Side-chain replacements in a nanobody designed against a FeoA-like protein

The target is a ferrous iron transporter FeoA-like domain-containing protein, or possibly one domain of it. The site spans its N-terminus, a valine-rich strand surface and neighbouring charged residues. All structures and outcomes here are computational predictions, not measurements, and real binding may differ.

Target sequence: MAAVRKRLSELRPGEVGTVVGYADAPSWLKRRLVEMGLSKGTTVKMVRNAPLKDPIEFEVRGYNVSIQRERAEVVLVEVVGYDSPDSGAGGERGASD

Starting nanobody: QVQLQQSGGGLVQAGGSLRLSCAASGRTLRGVTEGWFRQAPGKEREFVGGINWLGGSTTYADSVRGRFTISRDDAKATVYLQMNSLKPEDTAVYYCATRDLTRRRGYYEITIIWGQGTQVTVSS

Modelled complex:
């Protein structure tokens, strides 16, 4: 199938991706990203940029997480759909790097 | 729950053309990938081509590149497979498929939904 692959940092508000891998990065960073819920196969929605465009807020596993842009660039995603940026995550159990 | 309704198959002479249609209904979220597959008698189902509506990129199997074209009509929620320069080896049941996105509590579920199949027969 025709795939659209992006860095997690490149998702636009409302885009939903599936984590497919990671760029070259230290193992501690990859482990940290996994601990925040960004393991392979996980769906993630881009919610919004912070006012200064960093960090970026995502919805992962039912909660919002804030991830610095530089670190979001490590996560590779396949874009699988679109859902309204505001449609679901009301609560926060946010993790940030 | 998305459902796919196919149409447009039939019998055609070699060198001819057919257009297959795949109309979606019941979709509530926007999935971005749709594709066509085919299965000839006694063979495994094989990929024919796909389209990503986000940006419109298409991908084709080598055996059909240059002869088949995928397009979309977003207003009708329909994907088309234009088949030109048909050969007897193109004879198969053609299936459209979509990756459907469903919002669940805490995640998005991604499933593959298949159309019912359309027979294409190319006579020599």
């Amino acid at each position: 199938m025709a795939a659209v692959r992006k860095r997690l940092s490149e998702l636009r508000p409302g885009e939903v991706g599936t984590v497919v891998g990671y760029a070259d990065a230290p193992s501690w960073l990859k482990r940290r990203l996994v601990e925040m819920g960004l393991s392979k196969g996980t769906t993630v929605k881009m919610v919004r940029n912070a006012p200064l465009k960093d960090p970026i807020e995502f919805e992962v596993r039912g909660y919002n997480v804030s991830i610095q842009r530089e670190r979001a660039e490590v996560v590779l995603v396949e874009v699988v759909g679109y859902d309204s940026p505001d449609s679901g995550a009301g609560g926060e159990r946010g993790a940030s790097d | 729950q998305v459902q796919l309704q196919q149409s447009g198959g039939g019998l055609v002479q070699a060198g001819g053309s057919l257009r297959l249609s795949c109309a979606a209904s019941g979709r509530t979220l926007r999935g971005v990938t749709e594709g066509w597959f085919r299965q000839a008698p006694g063979k495994e189902r094989e990929f024919v081509g796909g389209i990503n509506w986000l940006g419109g990129s298409t991908t084709y199997a080598d055996s059909v590149r240059g002869r088949f074209t995928i397009s979309r009509d977003d207003a009708k929620a329909t994907v088309y497979l234009q088949m030109n320069s048909l050969k007897p080896e193109d004879t198969a049941v053609y299936y459209c498929a979509t990756r459907d996105l469903t919002r669940r509590r805490g995640y998005y579920e991604i499933t593959i939904i298949w159309g019912q199949g359309t027979q294409v027969t190319v006579s020599s």

Numbering is sequential along each chain, with no antibody scheme. Each candidate carries replacements in the binder and is compared with the baseline, the best design so far.

1. G55D/R99F ranks higher and becomes the baseline. In CDR2, Asp55 gains a salt bridge with target Lys6 and packs against Arg12, despite nearby Glu15. In CDR3, Phe99 trades arginine's salt bridge with target Glu78 for packing on Val80, still touching Met1. Either replacement could account for the gain.

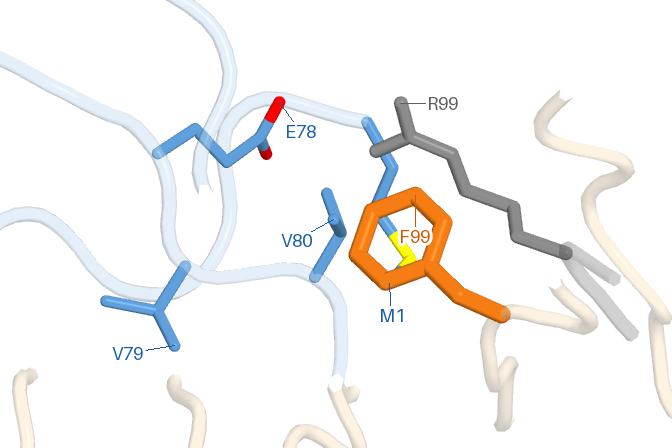
R99F near target Met1, Glu78 and Val80, with the old side chain gray, the new one orange and target residues blue. Each close-up shows one of several predicted models, with close polar atoms joined by dashes; the text follows the consensus of the predictions, so the two can differ.

2. L29I/R103K/I110P is a large predicted loss. In the baseline, CDR3 Arg103 pairs with target Glu59 and Asp83, CDR3 Ile110 rests on target Val80, and CDR1 Leu29 has no stable contact. The candidate cannot be placed reliably, so contacts do not identify the cause.

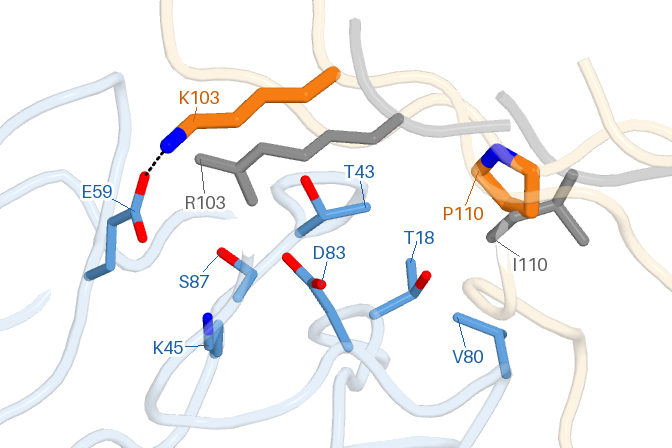
R103K/I110P with target Glu59, Val80 and Asp83.

3. G31P/T33I is predicted to bind better and is carried forward. In CDR1, Ile33 exchanges threonine's hydrogen bond to the target Val79 backbone for packing against Val79 and Val80, plausibly a better match for this nonpolar patch. Pro31 makes no lasting contact but may stiffen the loop.

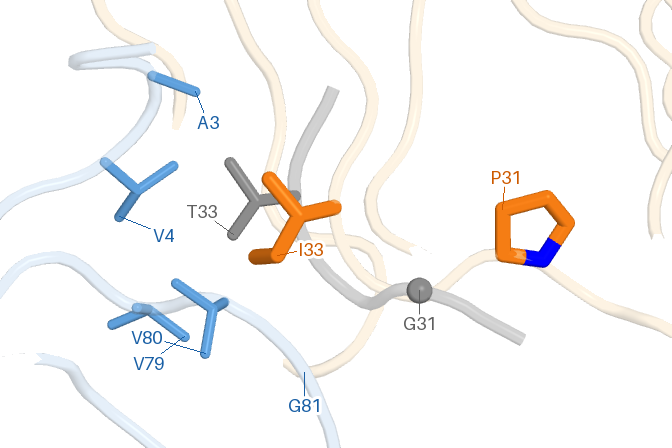
G31P/T33I beside target Val4, Val79 and Val80.

4. S57G/R103A/G106P ranks far lower. Ala103 cannot keep the salt bridges to target Glu59 and Asp83, a likely cause, though not an isolated one. In CDR2, Gly57 gives up only a glancing contact with target Val4, while CDR3 Pro106 adds packing on target Arg61 and a backbone hydrogen bond with Gly62.

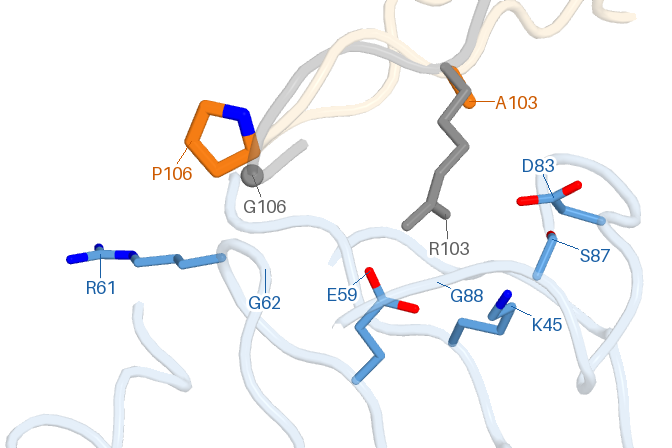
R103A/G106P with target Glu59, Arg61, Gly62 and Asp83.

5. With D55K/F99I/R103Y, predicted binding is much weaker, and no dependable pose emerges. Judging from the baseline, Lys55 would face the like-charged target Lys6, Ile99 would remove the ring from target Met1 and Val80, and Tyr103 would offer the target's acidic pair no charge.

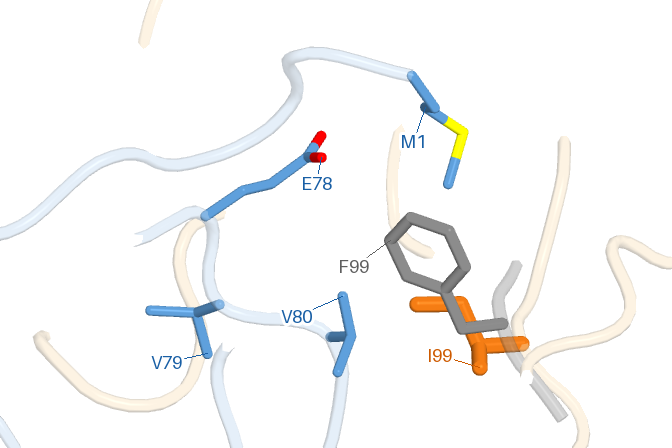
F99I laid onto the baseline pose, near target Met1 and Val80.

6. T59M/A97V is predicted to be strongly deleterious. In CDR2, Met59 lacks the hydroxyl that bonds to the target Ala3 backbone, and Val97 adds bulk at the base of CDR3, where alanine grazes target Met1. The modelled complex is too uncertain to show which matters.

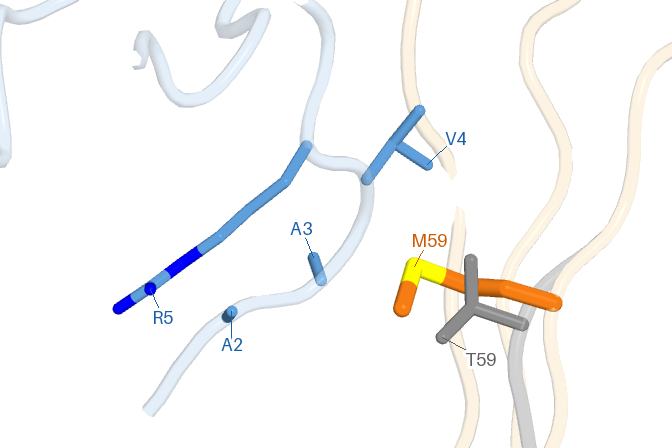
T59M beside target Ala2, Ala3 and Val4.

7. L54Q/F99L/Y108R ranks far lower, with no reliable placement. In the baseline, CDR3 Tyr108 lies across target Val16, Thr43 and Lys45 and hydrogen-bonds to Asp83, so an arginine there may be repelled by Lys45. The other replacements alter the packing of CDR2 Leu54 on target Glu15 and Tyr82 and remove the ring at binder position 99.

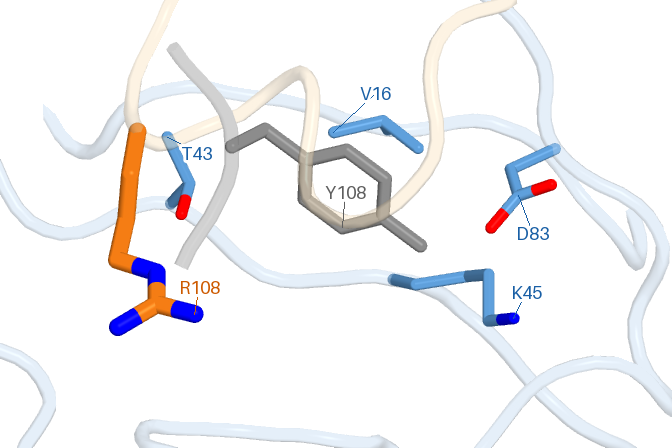
Y108R laid onto the baseline pose, with target Val16, Thr43, Lys45 and Asp83.

8. L54Y/Y108D is predicted to bind far worse, and its pose is unresolved. Asp108 probably cannot cover the surface that tyrosine does, and it would bring negative charge near target Asp83. A bulkier Tyr54 beside target Tyr82 could also contribute.

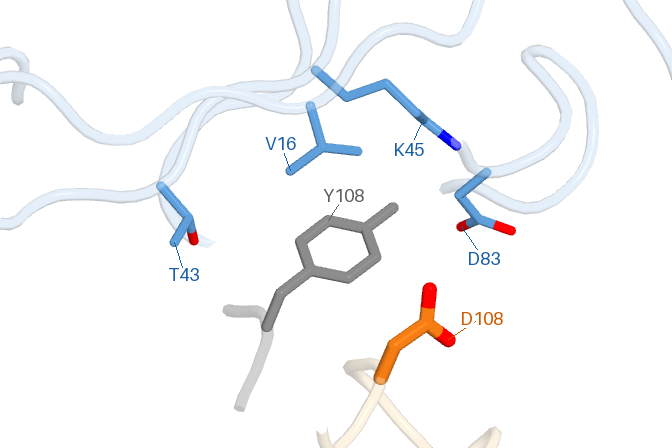
Y108D laid onto the baseline pose, with target Val16, Thr43, Lys45 and Asp83.

9. D55E/F99L gives a large predicted loss despite its conservative chemistry. The longer Glu55 might fit poorly between target Lys6 and Glu15, and Leu99 might cover target Met1 and Val80 less well than a ring. Without a trustworthy pose, both ideas remain tentative.

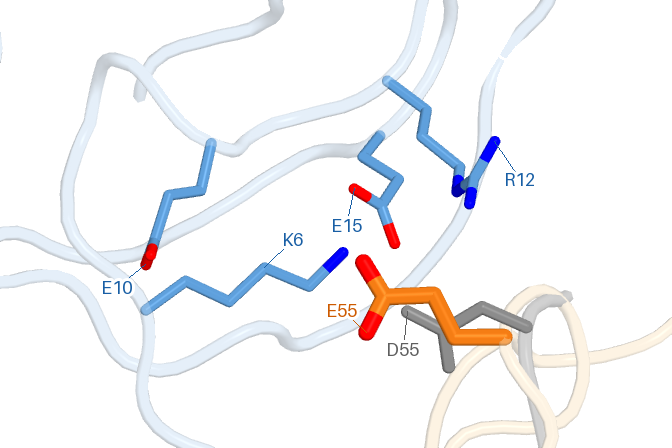
D55E laid onto the baseline pose, among target Lys6, Arg12 and Glu15.

10. T59N/F99Y is predicted to be beneficial, and both replacements are kept. Tyr99 preserves the packing on target Met1 and Val80 while adding hydrogen bonds to Glu78 and the Met1 backbone. Asn59 loses threonine's hydrogen bond to target Ala3, making tyrosine the likelier source of the gain.

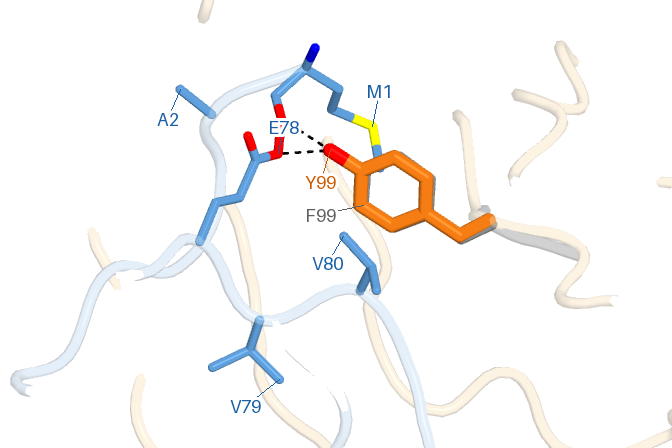
F99Y with target Met1, Glu78 and Val80.

11. I33V/R103L ranks far below the baseline. The shorter Val33 no longer reaches target Val80. Leu103 forfeits the salt bridges to target Glu59 and Asp83 and a hydrogen bond to the Ser87 backbone, again suggesting that this binder position needs a positive charge.

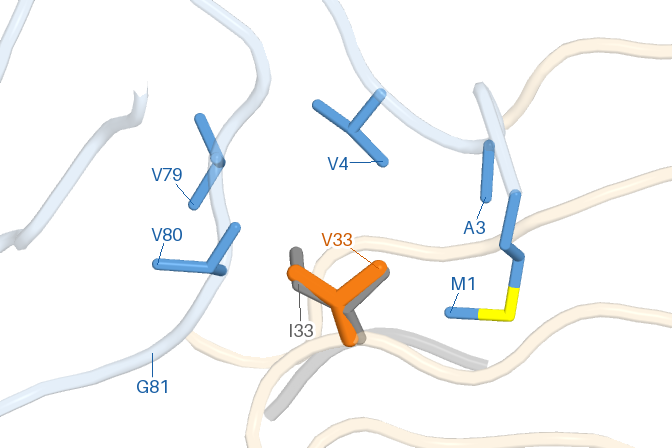
I33V beside target Val4, Val79 and Val80.

12. I33M/N52Y is predicted to be neutral and is not kept. Met33 shifts from the target's valines to Met1 and Ala2, CDR2 Tyr52 loses asparagine's hydrogen bond to target Glu15, and binder Asp55 parts from target Lys6. New contacts may compensate, including binder Leu29 with target Asp83 and binder Arg30 with target Tyr82.

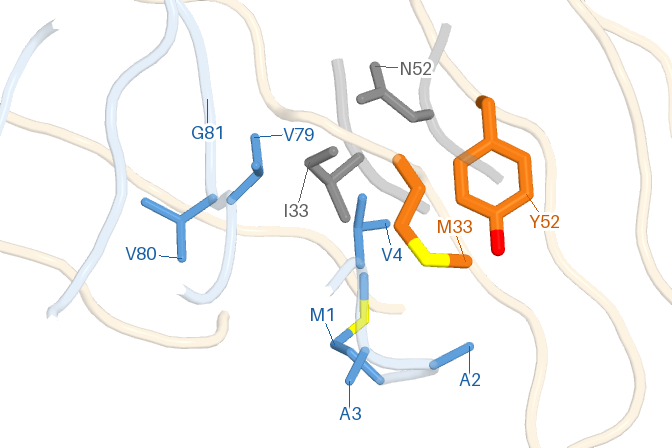
I33M/N52Y with target Met1, Ala2, Val4 and Val79.

13. For I33L/E34M/Y99P, predicted binding is much weaker. Pro99 still meets target Val80 but loses Met1 and Glu78, and it may distort CDR3. The CDR1 changes look milder: Leu33 keeps target Val79 and Val80, though not Val4, and Met34 loses only a faint contact with target Ala3.

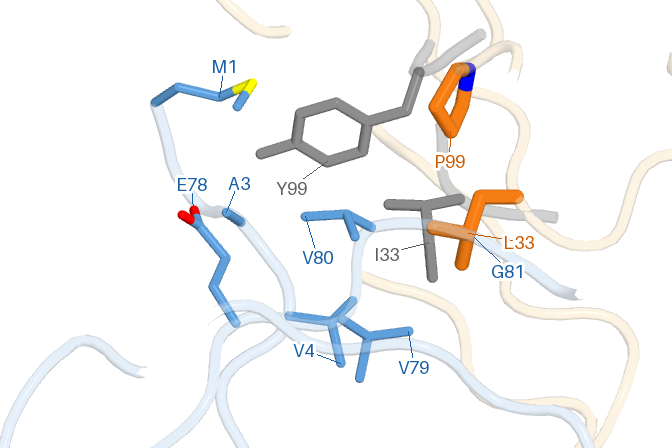
I33L/Y99P with target Met1, Glu78, Val79 and Val80.

14. R103K/I110P ranks about level with the baseline, which stands. Lys103 retains the salt bridge to target Glu59, though not Asp83, and Pro110 still rests on target Val80. This casts suspicion on L29I in candidate 2, although the baselines differ.

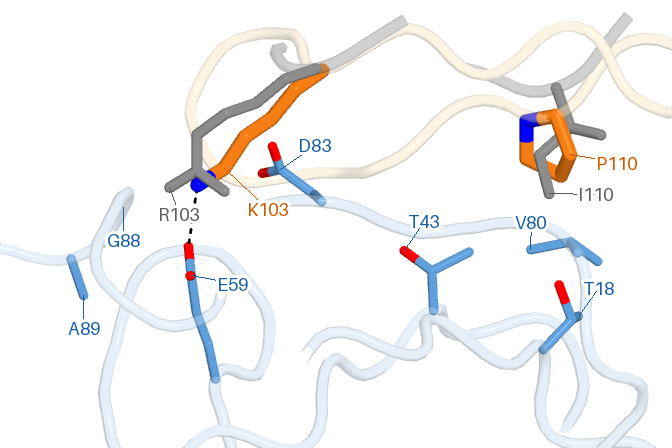
R103K/I110P near target Glu59, Val80 and Asp83.

15. L54F/I112E brings no clear predicted change and is set aside. Phe54 keeps leucine's packing on target Glu15 and Tyr82, and packs against Arg12 in place of a backbone hydrogen bond. In CDR3, Glu112 adds a hydrogen bond to the target Met1 backbone, without evident net benefit.

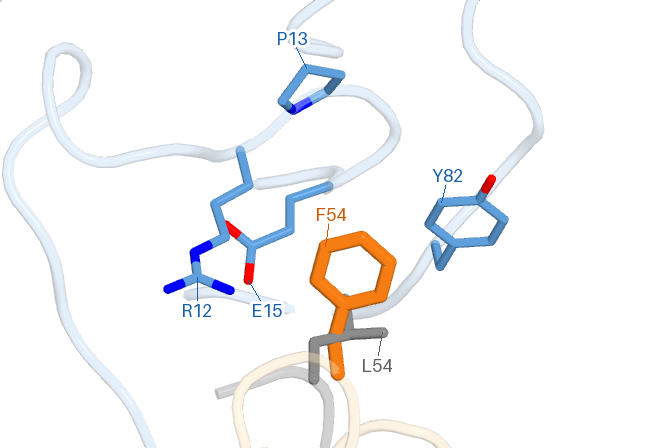
L54F among target Arg12, Glu15 and Tyr82.

16. I51A/R103K/G106Y is a predicted gain and becomes the baseline. Tyr106 packs against target Arg61, which glycine only brushes, and aromatic rings generally suit arginine's flat surface. Lys103 holds the salt bridges to target Glu59 and Asp83, while CDR2 position 51 stays marginal to target Val4. The new ring is a plausible cause, but it is not tested alone.

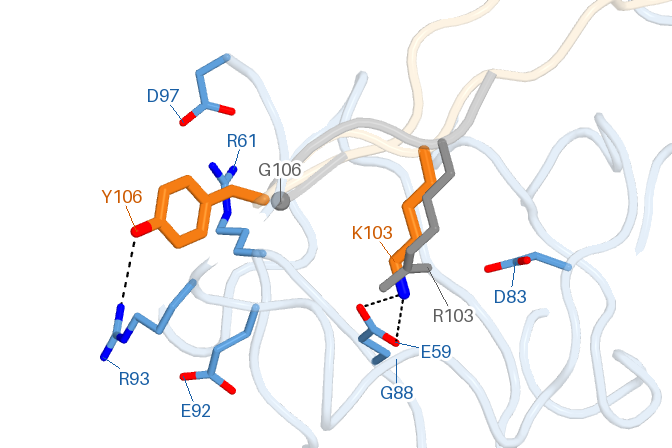
R103K/G106Y with target Glu59, Arg61 and Asp83.

17. L29I/R105G/Y106G is predicted to bind far worse. The glycines remove CDR3 packing on target Ala95 and Arg61 and may loosen the loop, despite a new backbone hydrogen bond with target Gly62. Binder Tyr99 and Tyr108 also lose some packing. L29I again accompanies a large loss, but contacts offer no explanation for its role.

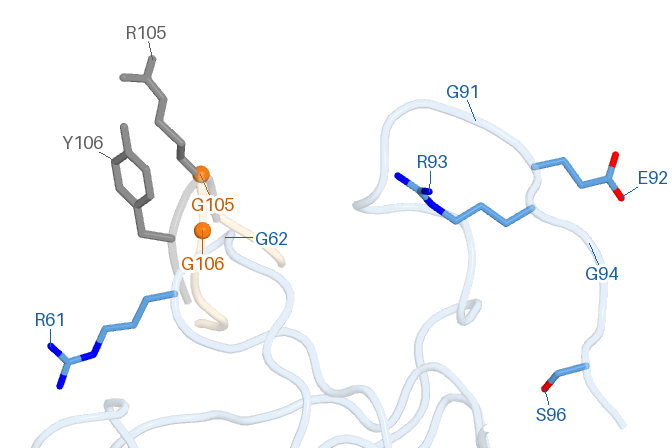
R105G/Y106G near target Arg61, Gly62 and Gly94.

The best design overall is candidate 16, which ranks far higher than the start and has a confidently predicted interface. It carries G31P/T33I/I51A/G55D/T59N/R99Y/R103K/G106Y.

Final nanobody: QVQLQQSGGGLVQAGGSLRLSCAASGRTLRPVIEGWFRQAPGKEREFVGGANWLDGSTNYADSVRGRFTISRDDAKATVYLQMNSLKPEDTAVYYCATYDLTKRRYYYEITIIWGQGTQVTVSS

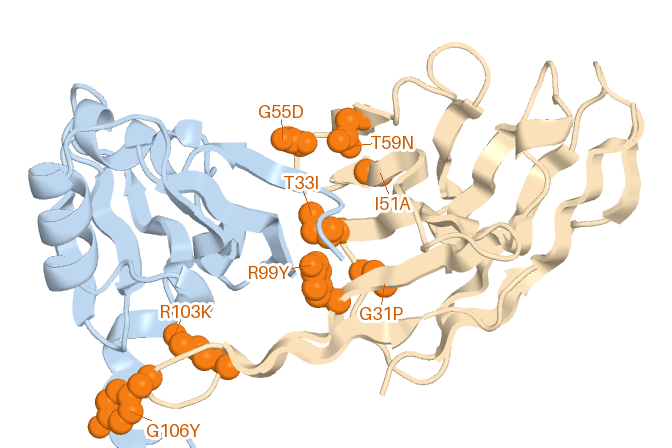
The final complex, with the target pale blue, the binder pale orange and side chains that differ from the start as orange spheres.

The predictions favor a nonpolar centre bordered by complementary charges, although every replacement is made alongside others and individual roles are inferred. At the centre, binder Ile33 covers target Val4, Val79 and Val80. Binder Tyr99 supplies a ring for target Met1 and Val80 and a hydroxyl for Glu78, and binder Tyr108 similarly spans target Val16, Thr43 and Lys45 while bonding to Asp83.

Around this centre, the favored binder has aspartate at 55 for target Lys6, lysine or arginine at 103 for target Glu59 and Asp83, and tyrosine at 106 for target Arg61. Phenylalanine at binder position 54 and proline at 110 appear tolerable. The predictions disfavor binders with an uncharged residue at 103, aliphatic residues or proline at 99, a charge at 108, glycines at both 105 and 106 or, less certainly, isoleucine at 29.